# Reviewing a nanobody against an anticodon-binding domain-containing protein

An arginine projects from a helix of the target, an anticodon-binding domain-containing protein, placing a positive charge among leucine, valine and serine side chains. Nearby strands and loops complete the site.

Target sequence: MMLHRAVLGSLERFIGILIEQYAGAFPVWLTPVQAVVVTITEDANGAAQSVVEKLRQQGLRAELDARNETLSYKVREHSLQKIPYVLVVGRKEAADGTVTVRKLGTDAQQTVPVDEFVERLVDEGRLP

Starting nanobody: QVQLVETGGGLVQAGGSLRLSCAASGNISRFLIVGWYRQAPGKQRELVAAILGSNLLDYADSVQGRFTISRDNAKNAVYLQMNSLTPEDTAVYFCNALSYYGSPYEPDQDYWGQGTQVTVSS

Structure prediction before any mutation:
Amino acid sequence: MMLHRAVLGSLERFIGILIEQYAGAFPVWLTPVQAVVVTITEDANGAAQSVVEKLRQQGLRAELDARNETLSYKVREHSLQKIPYVLVVGRKEAADGTVTVRKLGTDAQQTVPVDEFVERLVDEGRLP
Amino acid sequence: QVQLVETGGGLVQAGGSLRLSCAASGNISRFLIVGWYRQAPGKQRELVAAILGSNLLDYADSVQGRFTISRDNAKNAVYLQMNSLTPEDTAVYFCNALSYYGSPYEPDQDYWGQGTQVTVSS
């Protein structure tokens, strides 16, 4: 079936062009993991899991990092893996219903309400 | 290319204080993480303190309450105020900065200084 081979070849070439253009820093809608929620302390584990679940319920690809490592270690590891969003949840964020957002390609961070961020990431994760 | 240069190390008696400075050749407000690590002889390098973004602080348990990290974006510098020093704080202290760019044209993303010796005597 010539059409099936042509479509698969075009996808492989298209993926190759994207890798070259972005050097692995893909737009959110193309990224295998779109956000990682990182905890500062065990007290925040419940809130962080709730954020992950909200994102997943919206069809987004999100993961939790609640390992017993320092905050700096977790954030460094995921940033070097080019995950577009690293979301930090500590005791204050858990109490306030917020996340501190770090976006790939920026040097700024913001603390925002969880539901506000979920809505923004849903919009950004849609196919253009 | 970013270069980090530490100063302020030296010999101090137990109970004393030192202030370490790290001067950066690039704009330090653009780094995701800036901080201090230390390495004692025969031990692995370990986190001392870090600033993540503008206001998230991460301290090792062993220094919590005694050490304070700060940054001065106008001077492009990071500081570590070390109080109530003990001999267990003796180590080479390294400045570290992690850049976080979404561009393939930014190859060096993790920068380390050459270190400054801190020695705390009894």
């Amino acid at each position: 079936m010539m059409l099936h081979r042509a479509v698969l070849g075009s996808l492989e070439r298209f993926i190759g062009i994207l890798i070259e253009q972005y050097a692995g820093a893909f737009p959110v809608w193309l990224t295998p993991v779109q956000a990682v929620v990182v905890t500062i302390t065990e007290d925040a584990n419940g809130a962080a899991q709730s954020v992950v679940e909200k994102l997943r319920q919206q069809g987004l690809r999100a993961e939790l990092d609640a390992r017993n490592e320092t905050l700096s270690y977790k954030v460094r590891e995921h940033s070097l893996q080019k995950i577009p969003y690293v979301l930090v949840v500590g005791r204050k964020e858990a109490a306030d219903g917020t996340v501190t957002v770090r976006k790939l390609g920026t040097d700024a961070q913001q603390t925002v309400p969880v539901d506000e961020f979920v809505e923004r990431l849903v919009d950004e994760g849609r196919l253009p | 290319q970013v270069q980090l240069v530490e100063t302020g190390g030296g010999l101090v008696q137990a109970g004393g204080s030192l202030r370490l400075s790290c001067a950066a050749s690039g704009n330090i407000s653009r780094f995701l993480i800036v901080g201090w690590y230390r390495q004692a002889p025969g031990k692995q390098r370990e986190l001392v303190a870090a600033i993540l973004g503008s206001n998230l602080l991460d301290y090792a348990d062993s220094v919590q309450g005694r050490f304070t990290i700060s940054r001065d974006n106008a001077k492009n510098a990071v500081y570590l105020q070390m109080n109530s020093l003990t001999p267990e704080d003796t180590a080479v202290y390294f400045c570290n900065a992690l850049s976080y760019y979404g561009s393939p044209y930014e190859p060096d993303q993790d920068y380390w200084g050459q270190g400054t010796q801190v020695t705390v005597s009894s």

All structures and binding outcomes here are computed predictions, not measurements. Numbering runs sequentially along each chain and follows no antibody scheme.

The arginine is target Arg76, initially met by binder Ile33, Asn96, Leu98 and Asp110. The binder's CDR2 lies against target Leu71, Ser72 and Gln109, while CDR3 reaches target Ser79, Leu80 and Leu104. Each variant is built on and compared with the baseline, the best design so far.

## 1. Asn96Glu and Asp110Arg

In silico, Asn96Glu with Asp110Arg should sharply lower affinity, so the starting design remains the baseline. In CDR3, Asn96 hydrogen-bonds to target Arg76 and Asp110 forms a salt bridge with it. The variant cannot be placed reliably on the target. Setting one arginine against another plausibly causes repulsion, though the glutamate may share responsibility.

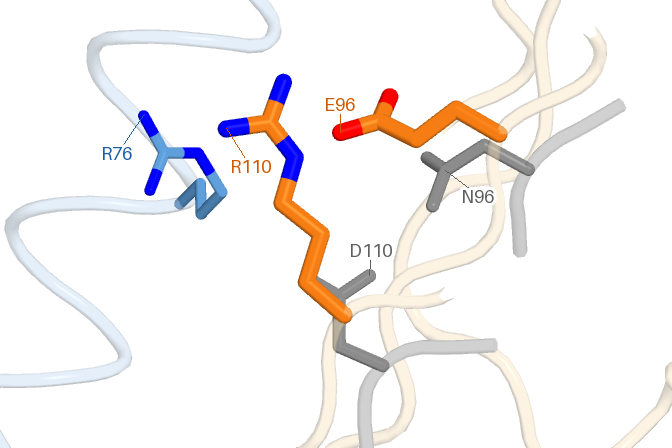
Asp110Arg and Asn96Glu beside target Arg76, with old side chains gray, new ones orange and target residues blue. In every panel, a dashed line is a polar contact in that particular model; the text counts only contacts that most of the models share.

## 2. Ile33Glu and Asp110Glu

The binder is altered by Ile33Glu and Asp110Glu. Its predicted grip tightens, and both are carried forward. In CDR1, Ile33 rests against target Val75 and Arg76; Glu33 gives up the valine but adds a salt bridge to the arginine. Glu110 preserves its predecessor's bridge. Binder Tyr100 gains a hydrogen bond to target Arg102 as binder Leu32 loses one. Extra negative charge around Arg76 is a likely benefit, although neither substitution is tested alone.

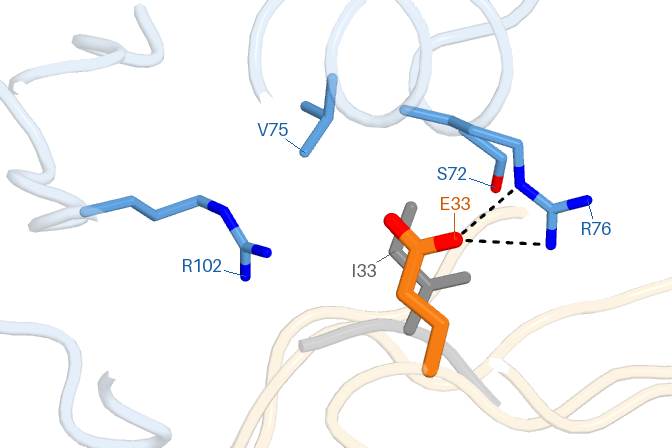
Ile33Glu with target Ser72, Val75, Arg76 and Arg102.

## 3. Leu98Asp and Tyr105Arg

For predicted binding, Leu98Asp with Tyr105Arg is detrimental, and the baseline stands. In CDR3, Asp98 replaces leucine's packing against target Arg76 with a salt bridge, but binder Glu33 loses its own bridge there. Arg105 finds no lasting partner where Tyr105 lies against target Ala23 and Gly24. The acids may be competing for the arginine, so that packing is surrendered for little return.

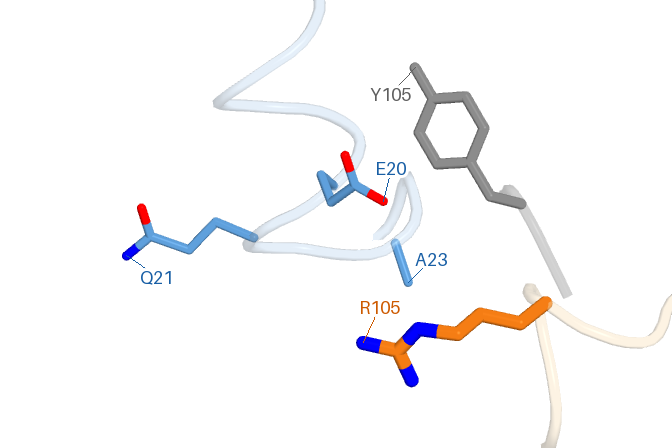
Tyr105Arg near target Glu20, Gln21 and Ala23, with the old binder laid onto the new pose.

## 4. Leu52Ile

With Leu52Ile on the binder, computed affinity falls far below the baseline, and leucine stays. This CDR2 residue sits against target Leu71, Ser72 and Val75. Isoleucine keeps the backbone hydrogen bond to target Gln109 but loses Val75, and binder Asp58 loses a hydrogen bond to Ser72. Branching closer to the backbone probably spoils the fit, despite unchanged size and similar hydrophobicity.

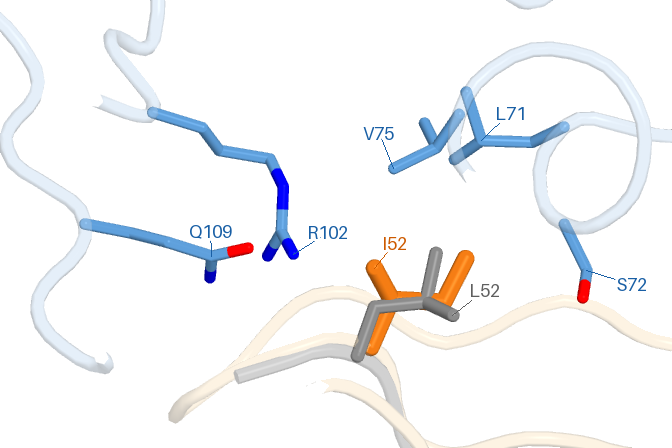
Leu52Ile among target Leu71, Ser72, Val75, Arg102 and Gln109.

## 5. Gly53His and Pro104Lys

The Gly53His and Pro104Lys substitutions seem to hurt modelled binding badly, and neither is kept. Gly53 in CDR2 grazes target Arg102, Asp107 and Gln109, while Pro104 in CDR3 rests on target Gly24. No dependable complex emerges for the variant. Histidine may crowd a tight space, and losing proline may relax a useful bend.

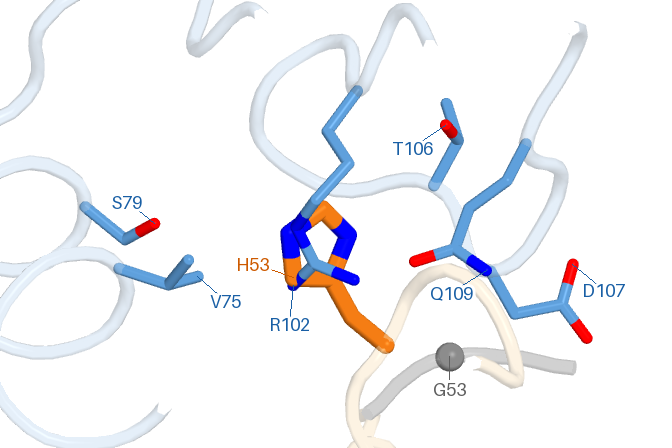
Gly53His near target Arg102, Asp107 and Gln109, with the variant laid onto the earlier design's pose.

## 6. Asp58Gly and Tyr100Ser

In silico, Asp58Gly with Tyr100Ser should greatly reduce affinity, so both are dropped. Asp58 in CDR2 hydrogen-bonds to the backbone of target Leu71 and Ser72 and to the serine's side chain. Tyr100 in CDR3 covers target Ser79, Leu80 and Leu104. The variant's placement is uncertain, but removing both a polar anchor and a broad aromatic surface could account for the loss.

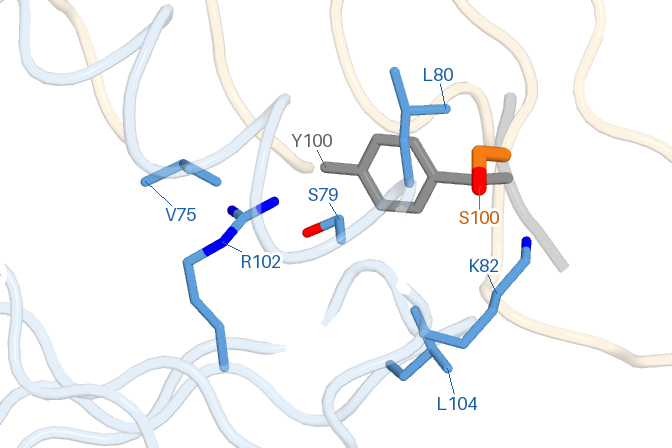
Tyr100Ser near target Ser79, Leu80, Arg102 and Leu104, overlaid on the earlier design's pose.

## 7. Tyr101Gly and Gly102Tyr

Tyr101Gly and Gly102Tyr move a tyrosine one step along CDR3. The modelled grip tightens, making this the baseline. Binder position 101 hydrogen-bonds to target Lys82 through its backbone, which glycine still does. Where Gly102 only brushes target Leu104 and Gly105, Tyr102 lies against them. That added surface may outweigh contacts lost elsewhere, including that of binder Leu52 with target Val75.

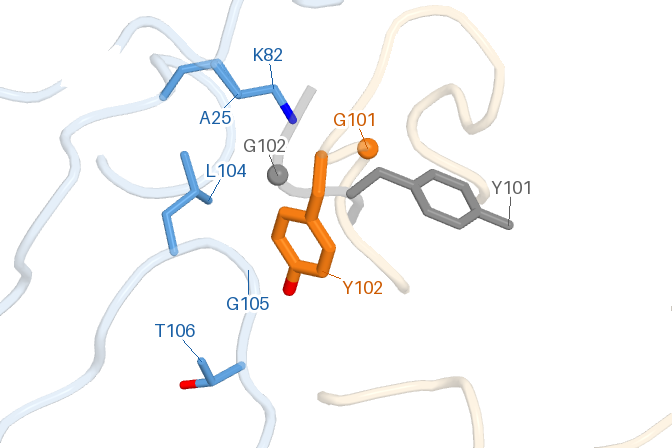
Gly102Tyr and Tyr101Gly with target Lys82, Leu104 and Gly105.

## 8. Leu32Val and Ser103Gly

For predicted binding, Leu32Val with Ser103Gly is beneficial, and both join the baseline. In CDR1, Leu32 leans on target Asp107, which the shorter valine scarcely reaches. CDR3 position 103 skims target Ala23 before and after. These contacts do not explain the gain.

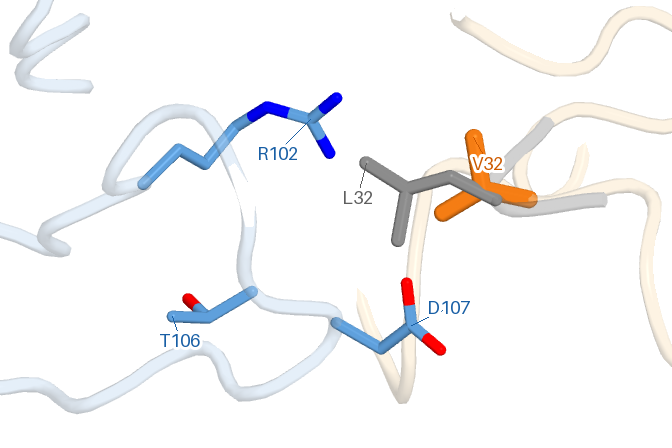
Leu32Val beside target Arg102, Thr106 and Asp107.

## 9. Gly53Leu

With Gly53Leu, expected affinity drops far below the baseline, and glycine is retained. Gly53 makes only glancing contact with target Arg102 and Gln109, and the leucine variant has no trustworthy bound arrangement. This time the effect belongs to position 53 alone. CDR2 probably needs either the clearance or the backbone angles that glycine allows.

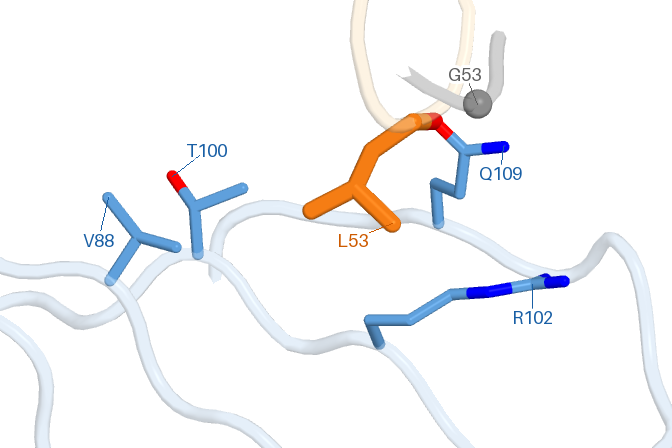
Gly53Leu with target Val88, Thr100, Arg102 and Gln109.

## 10. Ala50Thr

The Ala50Thr substitution seems to hurt predicted binding severely and is set aside. Ala50 in CDR2 just reaches target Ser72, whereas threonine makes no persistent contact with the target. So small a contact change leaves the result unexplained, though a branched side chain might disturb neighbouring binder residues.

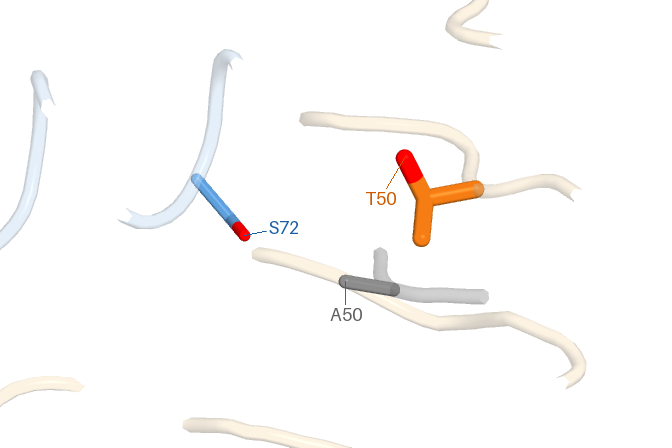
Ala50Thr beside target Ser72.

## 11. Tyr100Ala and Asp108Asn

In silico, Tyr100Ala with Asp108Asn should lower affinity steeply, leaving the baseline unchanged. In CDR3, Ala100 keeps tyrosine's contact with target Ser79 but loses Leu80. Asn108 hydrogen-bonds to target Lys82 and the Leu80 backbone, but lacks aspartate's salt bridge to the lysine.

The binder also shifts: its Glu33 loses a salt bridge that the baseline makes to target Arg102, and its Leu56 leaves target Thr100 and Gln109. The ring, the charge or both may therefore help orient the whole interface.

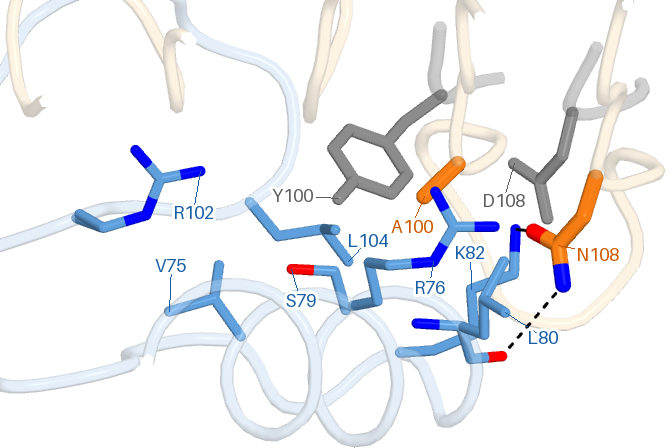
Tyr100Ala and Asp108Asn with target Ser79, Leu80 and Lys82.

## 12. Ser54Thr and Tyr102Gly

The binder takes Ser54Thr and Tyr102Gly. Its predicted grip loosens, and neither is adopted. In CDR2, serine and threonine alike only graze target Asp107 and Gln109. In CDR3, glycine reduces the tyrosine's packing against target Leu104 and Gly105 to a light touch. Binder Tyr100, Pro104 and Tyr105 gain contacts, apparently without compensating. The missing ring is the likelier cause, but it is not isolated.

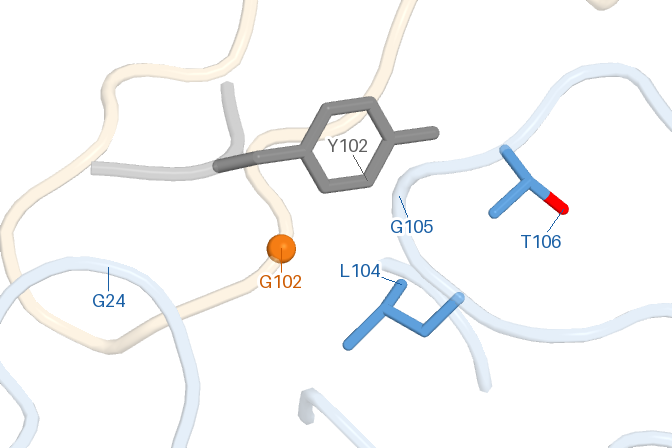
Tyr102Gly near target Gly24, Leu104, Gly105 and Thr106.

## 13. Ser54Arg and Leu56Lys

For computed binding, Ser54Arg with Leu56Lys is highly detrimental, and both are discarded. In CDR2, Ser54 lies at the edge of target Asp107 and Gln109, while Leu56 nestles against target Val88, Thr100 and Gln109. The variant settles into no convincing position. Long cationic side chains may suit this partly nonpolar patch poorly, especially with target Arg102 nearby.

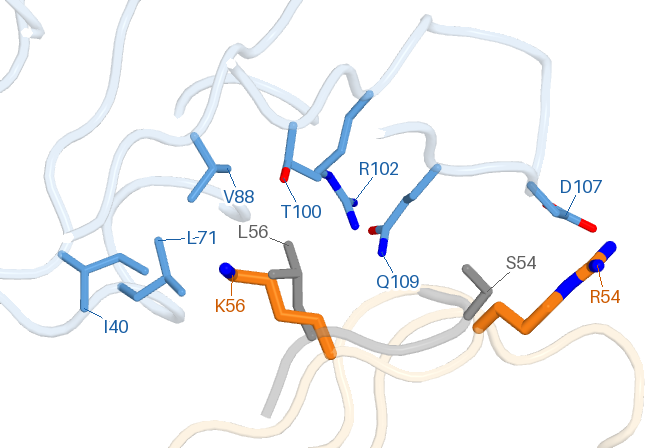
Leu56Lys and Ser54Arg near target Val88, Thr100, Arg102 and Gln109, overlaid on the earlier design's pose.

## 14. Val32Ile and Gly53Gln

With Val32Ile and Gly53Gln, modelled affinity is greatly decreased, and the baseline holds. Binder Val32 lightly touches target Asp107, as binder Gly53 does target Arg102 and Gln109. The new contacts cannot be assigned with confidence. Isoleucine may contribute, but glutamine fits the pattern of histidine and leucine at position 53: bulk appears unwelcome whatever its polarity.

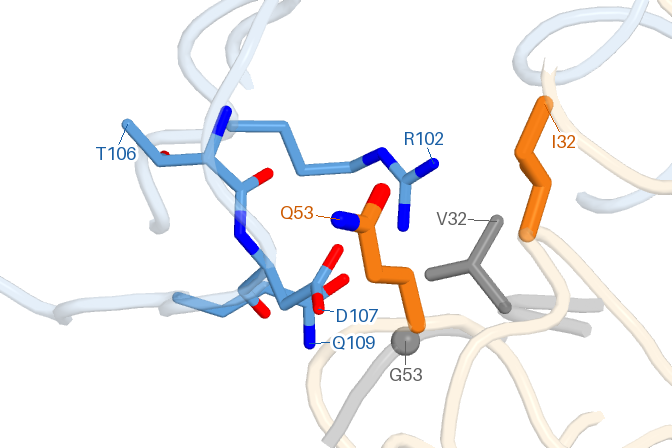
Gly53Gln and Val32Ile near target Arg102, Thr106, Asp107 and Gln109, overlaid on the earlier design's pose.

## 15. Asn96Arg and Tyr102Trp

The Asn96Arg and Tyr102Trp substitutions seem to do major harm to predicted binding and are not retained. Binder Asn96 hydrogen-bonds to target Arg76, and binder Tyr102 covers target Leu104 and Gly105. The variant yields no reliable complex. As in variant 1, a positive charge introduced near Arg76 is suspect, although tryptophan could also be too large for its place.

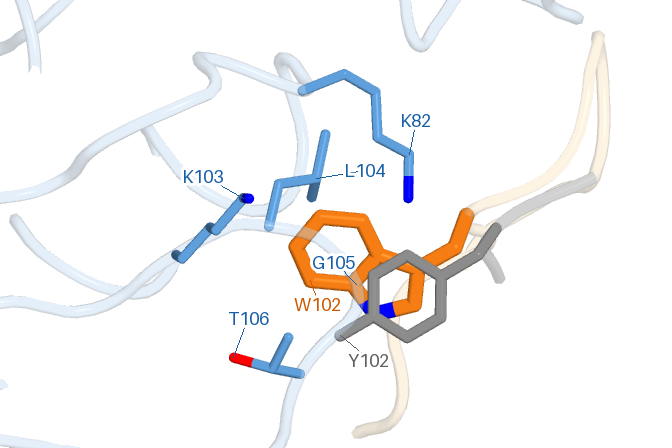
Tyr102Trp near target Lys82, Leu104 and Gly105, overlaid on the earlier design's pose.

## 16. Leu56Thr and Gly101Ser

In silico, Leu56Thr with Gly101Ser should weaken affinity greatly, so the baseline stays. Binder Leu56 contacts target Val88, Thr100 and Gln109, and the backbone of binder Gly101 bonds to target Lys82. Where the variant sits is unclear. Threonine may be too short and polar to replace leucine, while serine may restrict the CDR3 backbone.

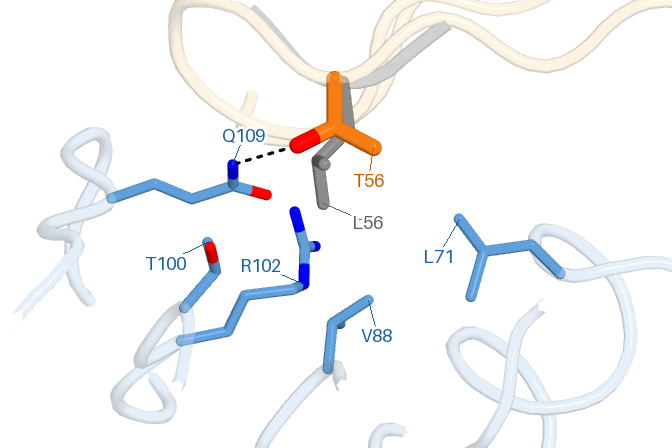
Leu56Thr with target Leu71, Val88, Thr100, Arg102 and Gln109.

## 17. Ser99Gly

The binder is altered by Ser99Gly. Its computed grip tightens, and the substitution is kept. Neither serine nor glycine at this CDR3 position holds a lasting contact with the target, so the contacts offer no explanation. Glycine might let the loop seat neighbouring Leu98 and Tyr100 more comfortably.

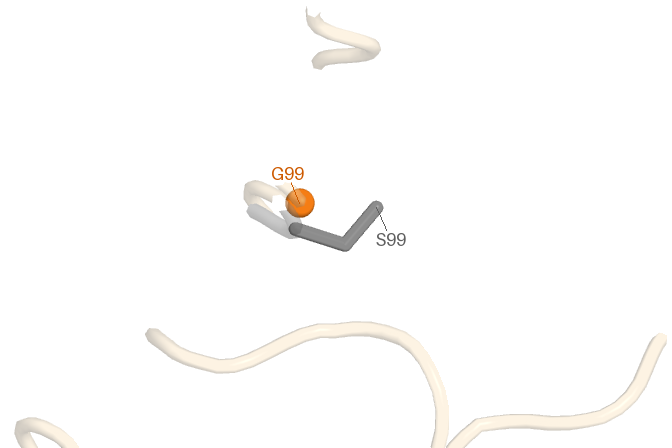
Ser99Gly, with no target residue close enough to be drawn.

## The resulting design

Variant 17 is the best design overall, with a confidently modelled interface and far better predicted binding than the start. It carries Leu32Val, Ile33Glu, Ser99Gly, Tyr101Gly, Gly102Tyr, Ser103Gly and Asp110Glu.

Final sequence: QVQLVETGGGLVQAGGSLRLSCAASGNISRFVEVGWYRQAPGKQRELVAAILGSNLLDYADSVQGRFTISRDNAKNAVYLQMNSLTPEDTAVYFCNALGYGYGPYEPDQEYWGQGTQVTVSS

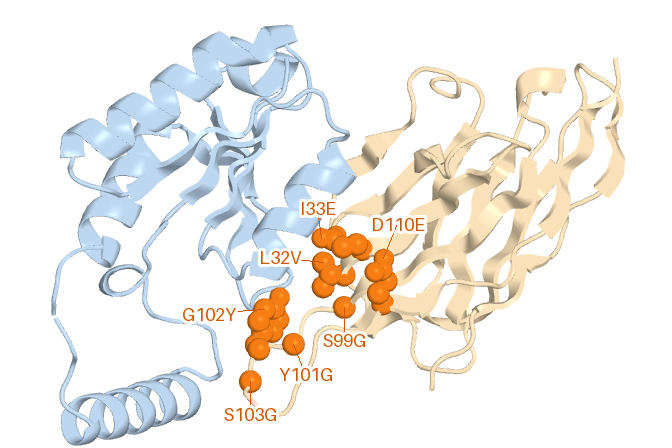
The whole final complex, with the target pale blue, the binder pale orange and side chains that differ from the start as orange spheres.

## What this target wants from a binder

The predictions favor acidic partners for the target's basic residues. In the final model, binder Glu110 pairs with target Arg76, supported by a hydrogen bond from binder Asn96. Binder Glu33, initially bridged to Arg76, now pairs with target Arg102, and binder Asp108 with target Lys82.

In CDR2, they favor a close fit: Leu52 against target Leu71, Ser72 and Val75, Leu56 against target Val88 and Thr100, and Asp58 bonding to the backbone of target Leu71 and Ser72. In CDR3, they favor Leu98 and Tyr100 on the target helix around Leu80, Tyr102 over target Leu104 and Gly105, and Pro104 against target Ile19 and Ala23, with glycines interspersed at binder positions 99, 101 and 103.

The clearest things to avoid are Ala50Thr, Leu52Ile and Gly53Leu, each predicted to be very costly alone. Paired substitutions argue more tentatively against positive charge near target Arg76, another acid at binder position 98, polar replacements for Leu56, and shrinking Tyr100 or Tyr102. The favored binder keeps positions 50 and 53 small, preserves its leucine and tyrosine packing, and gives each of the site's positive charges an acidic partner.